# Fitting a nanobody to an ArsR family regulator

A tyrosine stands out from a loop of the target, an ArsR family transcriptional regulator from Actinomycetes, amid helices bearing leucines and acidic side chains.

Target sequence: MARSAVTRTSQGGEPAQPPSAPARPLRDQYVQVMKALADPVRLDMLRLIGSGDEYACTALETELPVGKSTISYHVKILNHAGLLSVQRRGRNFFYTVHKDVLDFYAPGILERLALALDSE

Starting nanobody: QVQLQESGGGLVQAGGSLRLSCAASGSSRIIYLFGWYRQAPGKEREFVATIGRLGRTKYADSVKGRFTISRDNAKNTVYLQMNSLKPEDTAVYYCAVRATAKVDDPEDFDYWGQGTQVTVSS

This is the structural model for those sequences.
Amino acid sequence: MARSAVTRTSQGGEPAQPPSAPARPLRDQYVQVMKALADPVRLDMLRLIGSGDEYACTALETELPVGKSTISYHVKILNHAGLLSVQRRGRNFFYTVHKDVLDFYAPGILERLALALDSE
Amino acid sequence: QVQLQESGGGLVQAGGSLRLSCAASGSSRIIYLFGWYRQAPGKEREFVATIGRLGRTKYADSVKGRFTISRDNAKNTVYLQMNSLKPEDTAVYYCAVRATAKVDDPEDFDYWGQGTQVTVSS
């Protein structure tokens, strides 16, 4: 008998759970996340913001070759896909990457593409 | 608290080269931005170059093509390769770092070195 369970086995543990229930079917949310990741500036933003602390927009201006309005455009796309959150404090904006969401939909993407920065 | 130690300055003839180094120590904090500034006698401190974590660089127009900034993130060290030096490059060169991603002014730096003298003779 066998069977079964065969389990194929030892596949290395269970898949990560989504951080929260998506507002739409999982397939559609997956597509939205992949579309949000399909841009080199947005990948660089995730490298920077995801490597440590909360990031001010003004800090990103010195590290990316794009201006404030272009940063805002890309942030909206990442935020709508659930990959980061935005908090306004006075005249500045602060960004935090949702690493749990990123790891669920694209596990290891920054490491696999050799894009990871030093972490704290 | 981050401490900065510049090295590599000295006397060199015009047309020569020098390589400055600046090591950041005393903290395991992430260095988000390294910068080099210089101040000649009787003049205001002026921007020379910066380099971010992704390797994006900026240079003052007066040094483009002659100076190259680079960083080694594993050693928390920034370098300035200065080629084709001119007497006008004579100055005290200061290393600066930004150790936070939470700044109001994108040109703000948290820590400054004591400076290293570069003298270019004709």

Nothing here is measured: all structures and binding outcomes are computed predictions. Residues are numbered sequentially along each chain, not by an antibody scheme. Each round edits the current lead, the best nanobody so far.

## CDR1 and CDR3 around the target's Tyr55

Q: The binder's Tyr32 rests on the target's Tyr55, Lys102 lies against target Phe94, and Asp104 grazes target Thr58 and Asn92. What's the likely effect of Y32H, K102L and D104T?

A: Likely a gain in binding, and all three edits carry forward. His32 hydrogen-bonds to target Tyr55 and Glu63, Leu102 covers target Glu54 and Phe94, and Thr104 meets target Asn92. Histidine's ring nitrogens offer polar contacts, and leucine suits an aromatic neighbour, but their contributions cannot be separated.

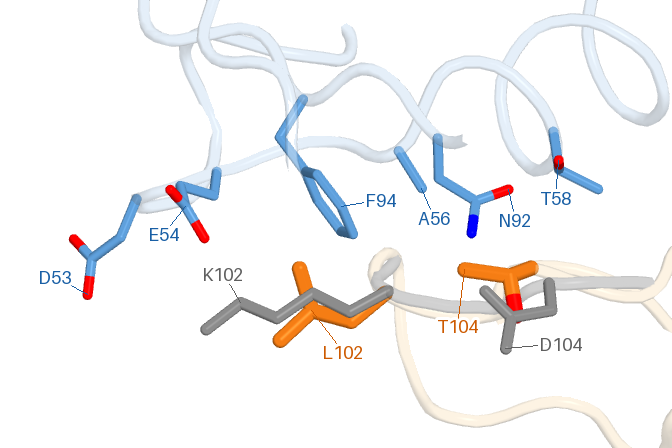
K102L and D104T near target Glu54, Asn92 and Phe94, with old side chains gray, new ones orange and target residues blue. Each close-up shows one of several predicted models, with close polar atoms joined by dashes; some don't hold up in repeat predictions, and the text doesn't count them.

## CDR2's position 53 and the flanking loops

Q: Binder Arg53 now touches the target's Leu48, Glu63 and Leu117, hydrogen-bonds to its Ser51 and Tyr55, and forms a salt bridge with its Asp118. Leu33 meets target Thr62, and Thr104 target Asn92. Are L33T, R53Y and T104R expected to enhance or reduce affinity?

A: They are expected to reduce it greatly. No reliable bound structure emerges, so contacts cannot explain the loss.

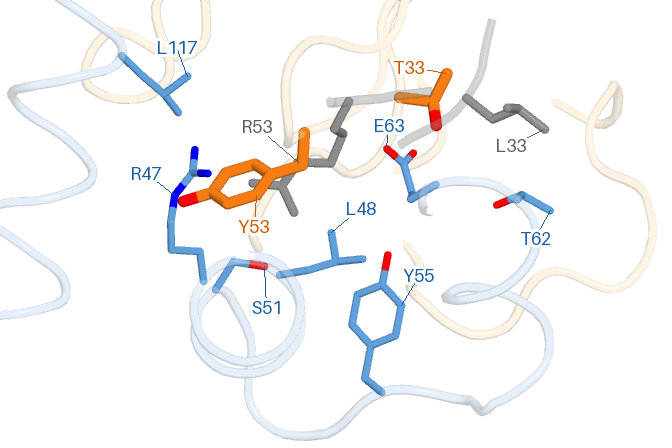
R53Y and L33T with target Leu48, Tyr55, Thr62 and Glu63.

Q: Arg53 has that same network, while binder Val103 sits on target Ala59 and Pro106 on target Thr58. Do R53L, V103A and P106K make the nanobody bind better?

A: No, predicted binding is far worse. Lys106 gains a salt bridge to target Glu61, but Leu53 lacks arginine's polar tip and Ala103 scarcely reaches the target. Those losses may outweigh the new bridge.

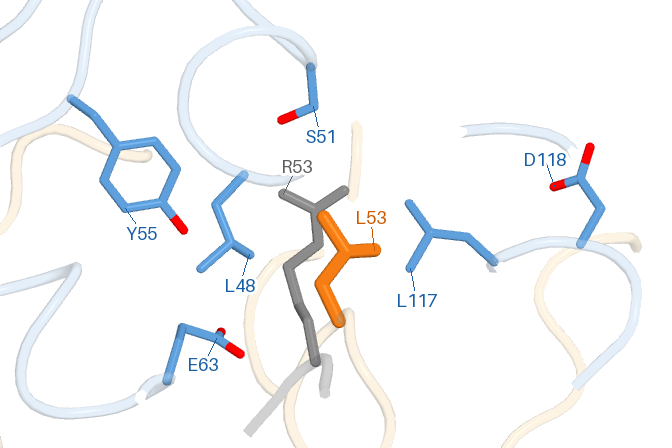
R53L with target Leu48, Ser51, Glu63 and Asp118.

Q: Binder Ile30 and Arg53 both contact target Asp118, and Leu33 touches target Thr62. After I30V, L33M and R53E, does binding go down?

A: Yes, it is predicted to fall sharply. Val30 loses steady contact, Met33 only brushes target Thr62, and Glu53 puts negative charge beside target Glu63. Repulsion plausibly contributes.

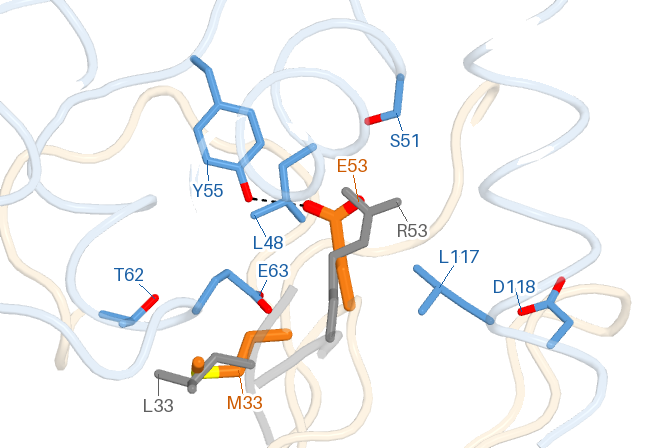
R53E and L33M with target Thr62, Glu63 and Asp118.

Q: R53E, V103M and P106H replace side chains touching target Asp118, Ala59 and Thr58, respectively. Does this variant bind less well than the current lead?

A: Yes, far less well in the prediction. Glu53 again sits near target Glu63, despite hydrogen bonds to target Ser51 and Tyr55. Met103 and His106 make only glancing contact, so poorer packing may compound the repulsion.

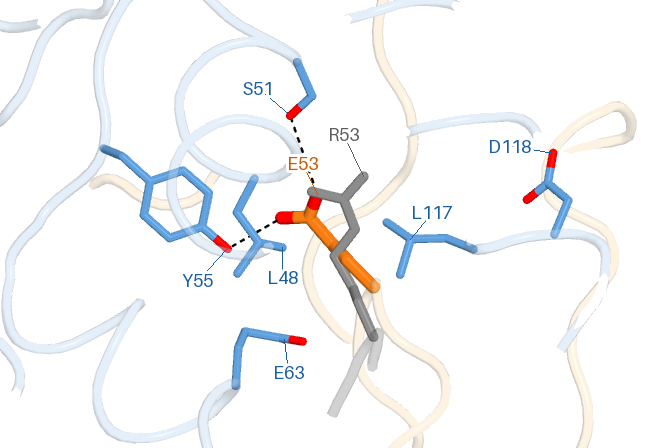
R53E with target Ser51, Tyr55 and Glu63.

## CDR3 against the target's strands

Q: Binder Leu102 lies on target Glu54 and Phe94, Thr104 on target Asn92, and Ile30 on target Asp118. Do I30L, L102N and T104V do anything to binding?

A: Yes, they are predicted to weaken it. Val104 adds a backbone hydrogen bond to target Thr58, but Leu30 has no lasting contact and Asn102 leaves target Phe94. A small polar amide probably suits that ring less well than leucine.

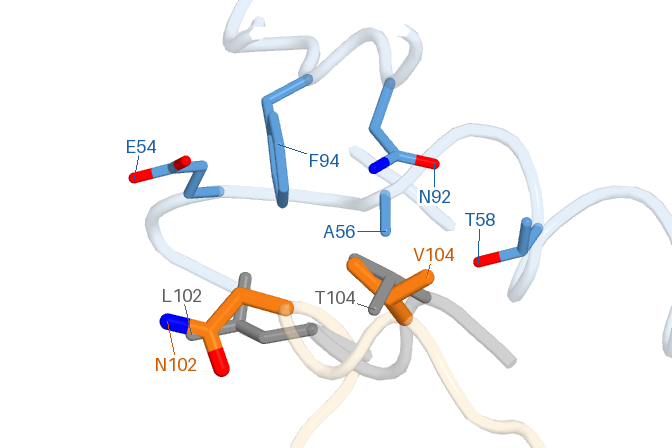
L102N and T104V with target Glu54, Thr58, Asn92 and Phe94.

## CDR2 beside the target's Leu64 and Pro65

Q: Binder Arg56 hydrogen-bonds to the backbone of target Glu61 and Leu64 and lies along target Glu63, Leu64 and Pro65. Ile30 and Arg53 contact target Asp118. What's the likely effect of I30L, R53N and R56F?

A: Likely no real change, so the current lead stays. Leu30 and Asn53 hardly touch the target, while Phe56 keeps the old packing. Arg53 thus seems replaceable in this combination, perhaps because the ring at 56 compensates.

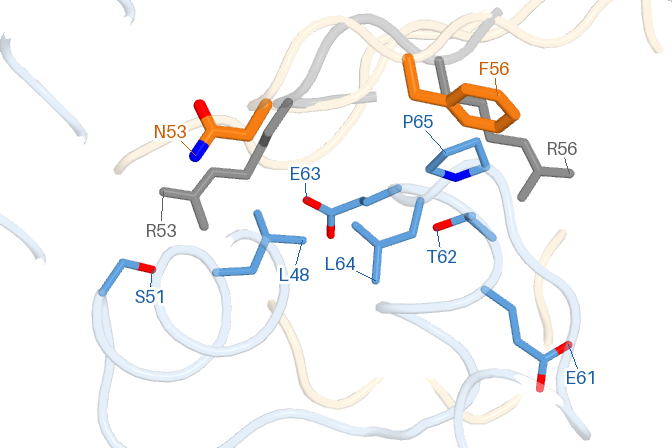
R56F and R53N with target Leu48, Glu63, Leu64 and Pro65.

Q: Binder Arg53 bonds to target Ser51, Arg56 lines target Leu64, and Leu102 meets target Phe94. Are R53F, R56S and L102Y expected to enhance or reduce affinity?

A: A large reduction is expected, with no dependable placement of the nanobody. Serine may be too short to preserve the packing at 56, though either new ring could also interfere.

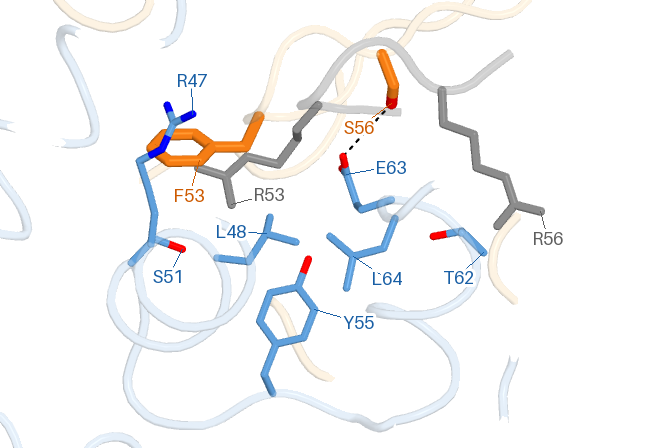
R53F and R56S with target Leu48, Ser51, Glu63 and Leu64.

## The target's leucine patch and tyrosine loop

Q: Binder Leu54 nestles against target Asp44, Leu48 and Leu117. Ala101 touches target Tyr55 and pairs backbones with target Ala56, while Pro106 meets target Thr58. Do L54S, A101I and P106W improve binding?

A: No, predicted binding is much worse, and the complex is uncertain. Serine would give up hydrophobic contact, and the larger side chains might crowd CDR3.

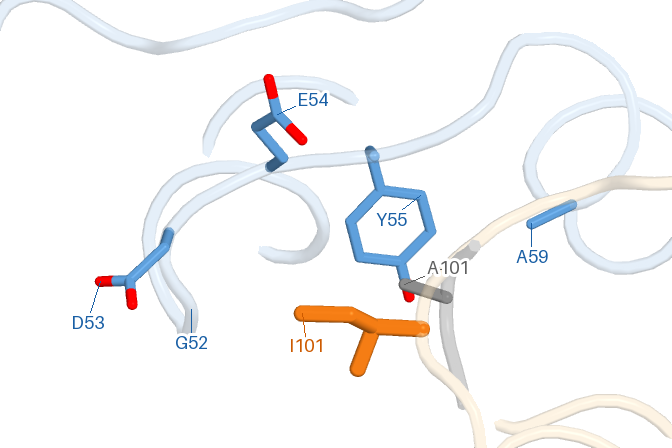
A101I, overlaid on the earlier design's pose, with target Glu54, Tyr55 and Ala59.

Q: Binder Arg53 and Leu54 share target Leu48 and Leu117, and Arg98 hydrogen-bonds to target Thr62. After R53Y, L54W and R98A, does binding go down?

A: Yes, a steep drop is predicted, without a trustworthy structure. Adjacent bulky rings may fit poorly, and alanine cannot make arginine's side-chain hydrogen bond.

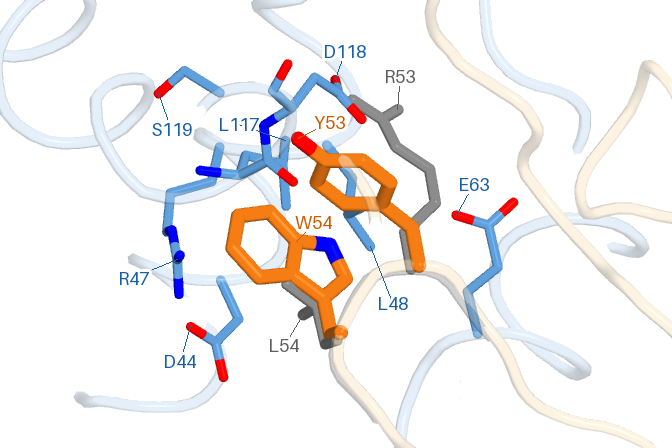
L54W and R53Y, overlaid on the earlier design's pose, with target Asp44, Leu48 and Leu117.

Q: I30V, L33R and A101S change side chains resting on target Asp118, Thr62 and Tyr55, respectively. Does this variant bind less well than the current lead?

A: Yes, its modelled binding is far weaker. Arg33 gains a salt bridge to target Glu63, and Ser101 bonds to the backbone of target Glu54. However, binder His32 loses its hydrogen bonds to target Tyr55 and Glu63, suggesting that new polar contacts can displace useful ones.

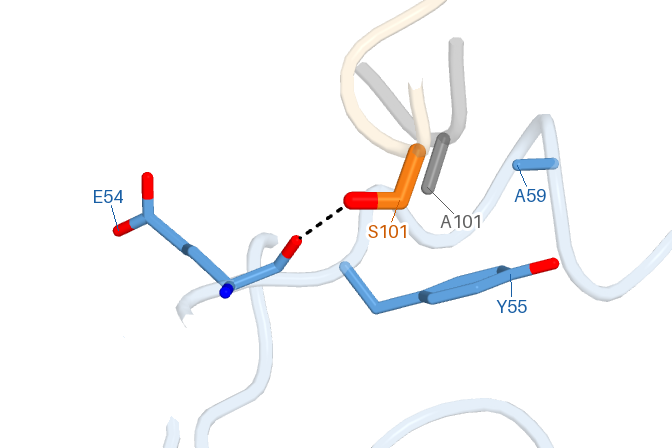
A101S with target Glu54, Tyr55 and Ala59.

Q: Binder Leu54 covers the target's leucine patch, Ala101 adjoins target Tyr55, and Asp105 skims target Thr58. Do L54S, A101L and D105Q affect binding at all?

A: Yes, they are predicted to weaken it severely, leaving no clear binding arrangement. Serine at 54 again accompanies bulk at 101, so either could be responsible.

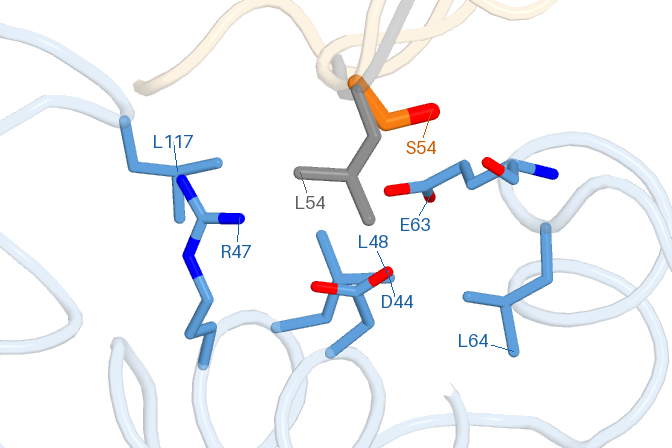
L54S, overlaid on the earlier design's pose, with target Asp44, Leu48 and Leu117.

Q: Binder Leu54, Leu102 and Val103 make nonpolar contact with target Leu48, Phe94 and Ala59, respectively. What's the likely effect of L54N, L102T and V103S?

A: Likely a large loss in binding. No convincing complex forms, plausibly because polar side chains replace hydrophobic ones across the interface.

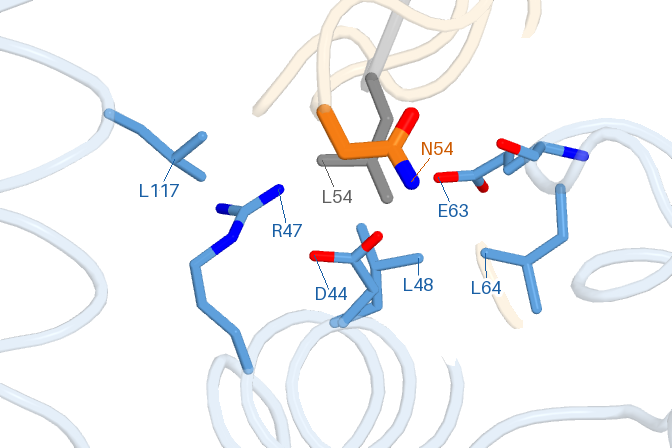
L54N with target Asp44, Leu48 and Leu117.

## The target's stretch from Glu61 to Pro65

Q: Binder Leu33 touches target Thr62, which Gly52 just grazes, and Arg56 bonds to the target backbone nearby. Are L33I, G52T and R56D expected to enhance or reduce affinity?

A: They are expected to reduce it heavily, and the bound geometry is unresolved. Asp56 may be repelled by target Glu61 and Glu63, and Thr52 may lack room.

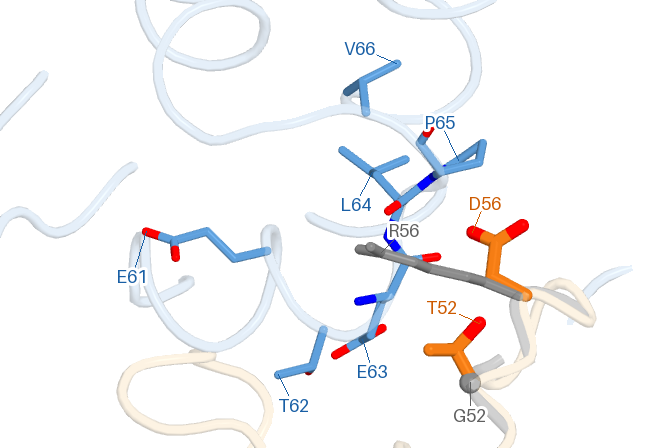
R56D and G52T, overlaid on the earlier design's pose, with target Glu61, Thr62 and Glu63.

Q: Binder Arg56 lines target Glu63 through Pro65, Ala101 meets target Tyr55 and Ala56, and Pro106 touches target Thr58. Do R56Y, A101P and P106K improve binding?

A: Yes, predicted binding rises greatly, and this becomes the current lead. Tyr56 lies on target Leu64 and Pro65 and hydrogen-bonds to target Asp44, while binder Lys58 takes over the bonds to the target backbone. Pro101 keeps alanine's contacts and may stiffen CDR3. Lys106 forms a salt bridge with target Glu61, as it also does in a losing round, so that bridge alone guarantees nothing.

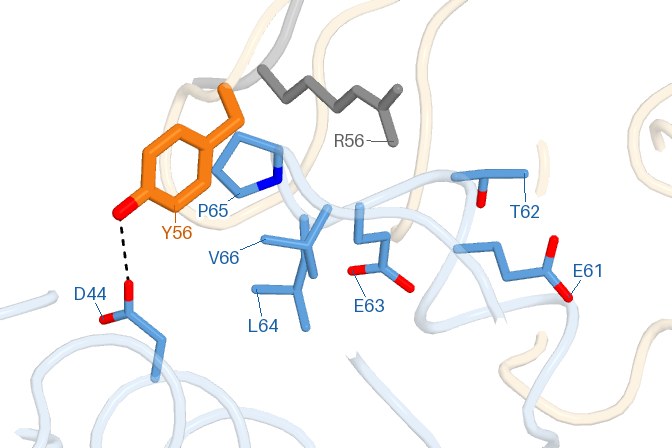
R56Y with target Asp44, Leu64 and Pro65.

## The whole interface

The best design carries Y32H, R56Y, A101P, K102L, D104T and P106K, and is predicted to bind far better than the start, with a confidently modelled interface.

Final sequence: QVQLQESGGGLVQAGGSLRLSCAASGSSRIIHLFGWYRQAPGKEREFVATIGRLGYTKYADSVKGRFTISRDNAKNTVYLQMNSLKPEDTAVYYCAVRATPLVTDKEDFDYWGQGTQVTVSS

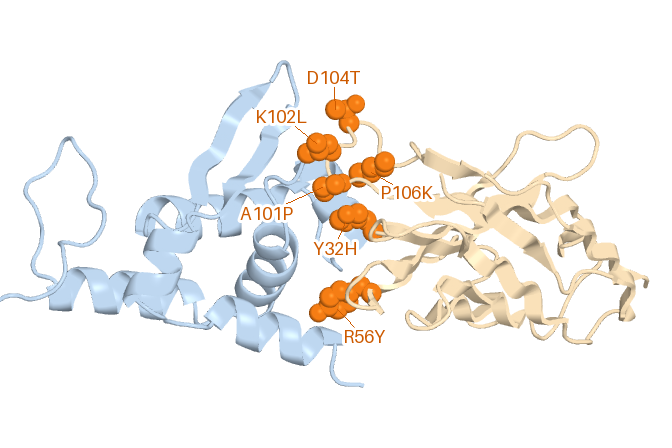
The final complex, with the target pale blue, the binder pale orange and side chains changed from the start as orange spheres.

Because edits come in groups, preferences at single positions remain inferences. The predictions favor hydrophobic binder side chains at 54 against target Leu48 and Leu117, at 102 against target Phe94, and at 103 against target Ala59. They favor an aromatic ring at 56 along target Leu64 and Pro65, and histidine at 32 with compact proline or alanine at 101 beside target Tyr55.

Around these, the favored binder has Lys106 facing target Glu61, Leu33 and Arg98 on target Thr62, and Arg53 on target Leu48 and Ser51, although Asn53 is tolerated in one combination. The predictions disfavor acids at 53 or 56, rings at 53, long or branched side chains at 101, and small polar replacements for the hydrophobic contacts.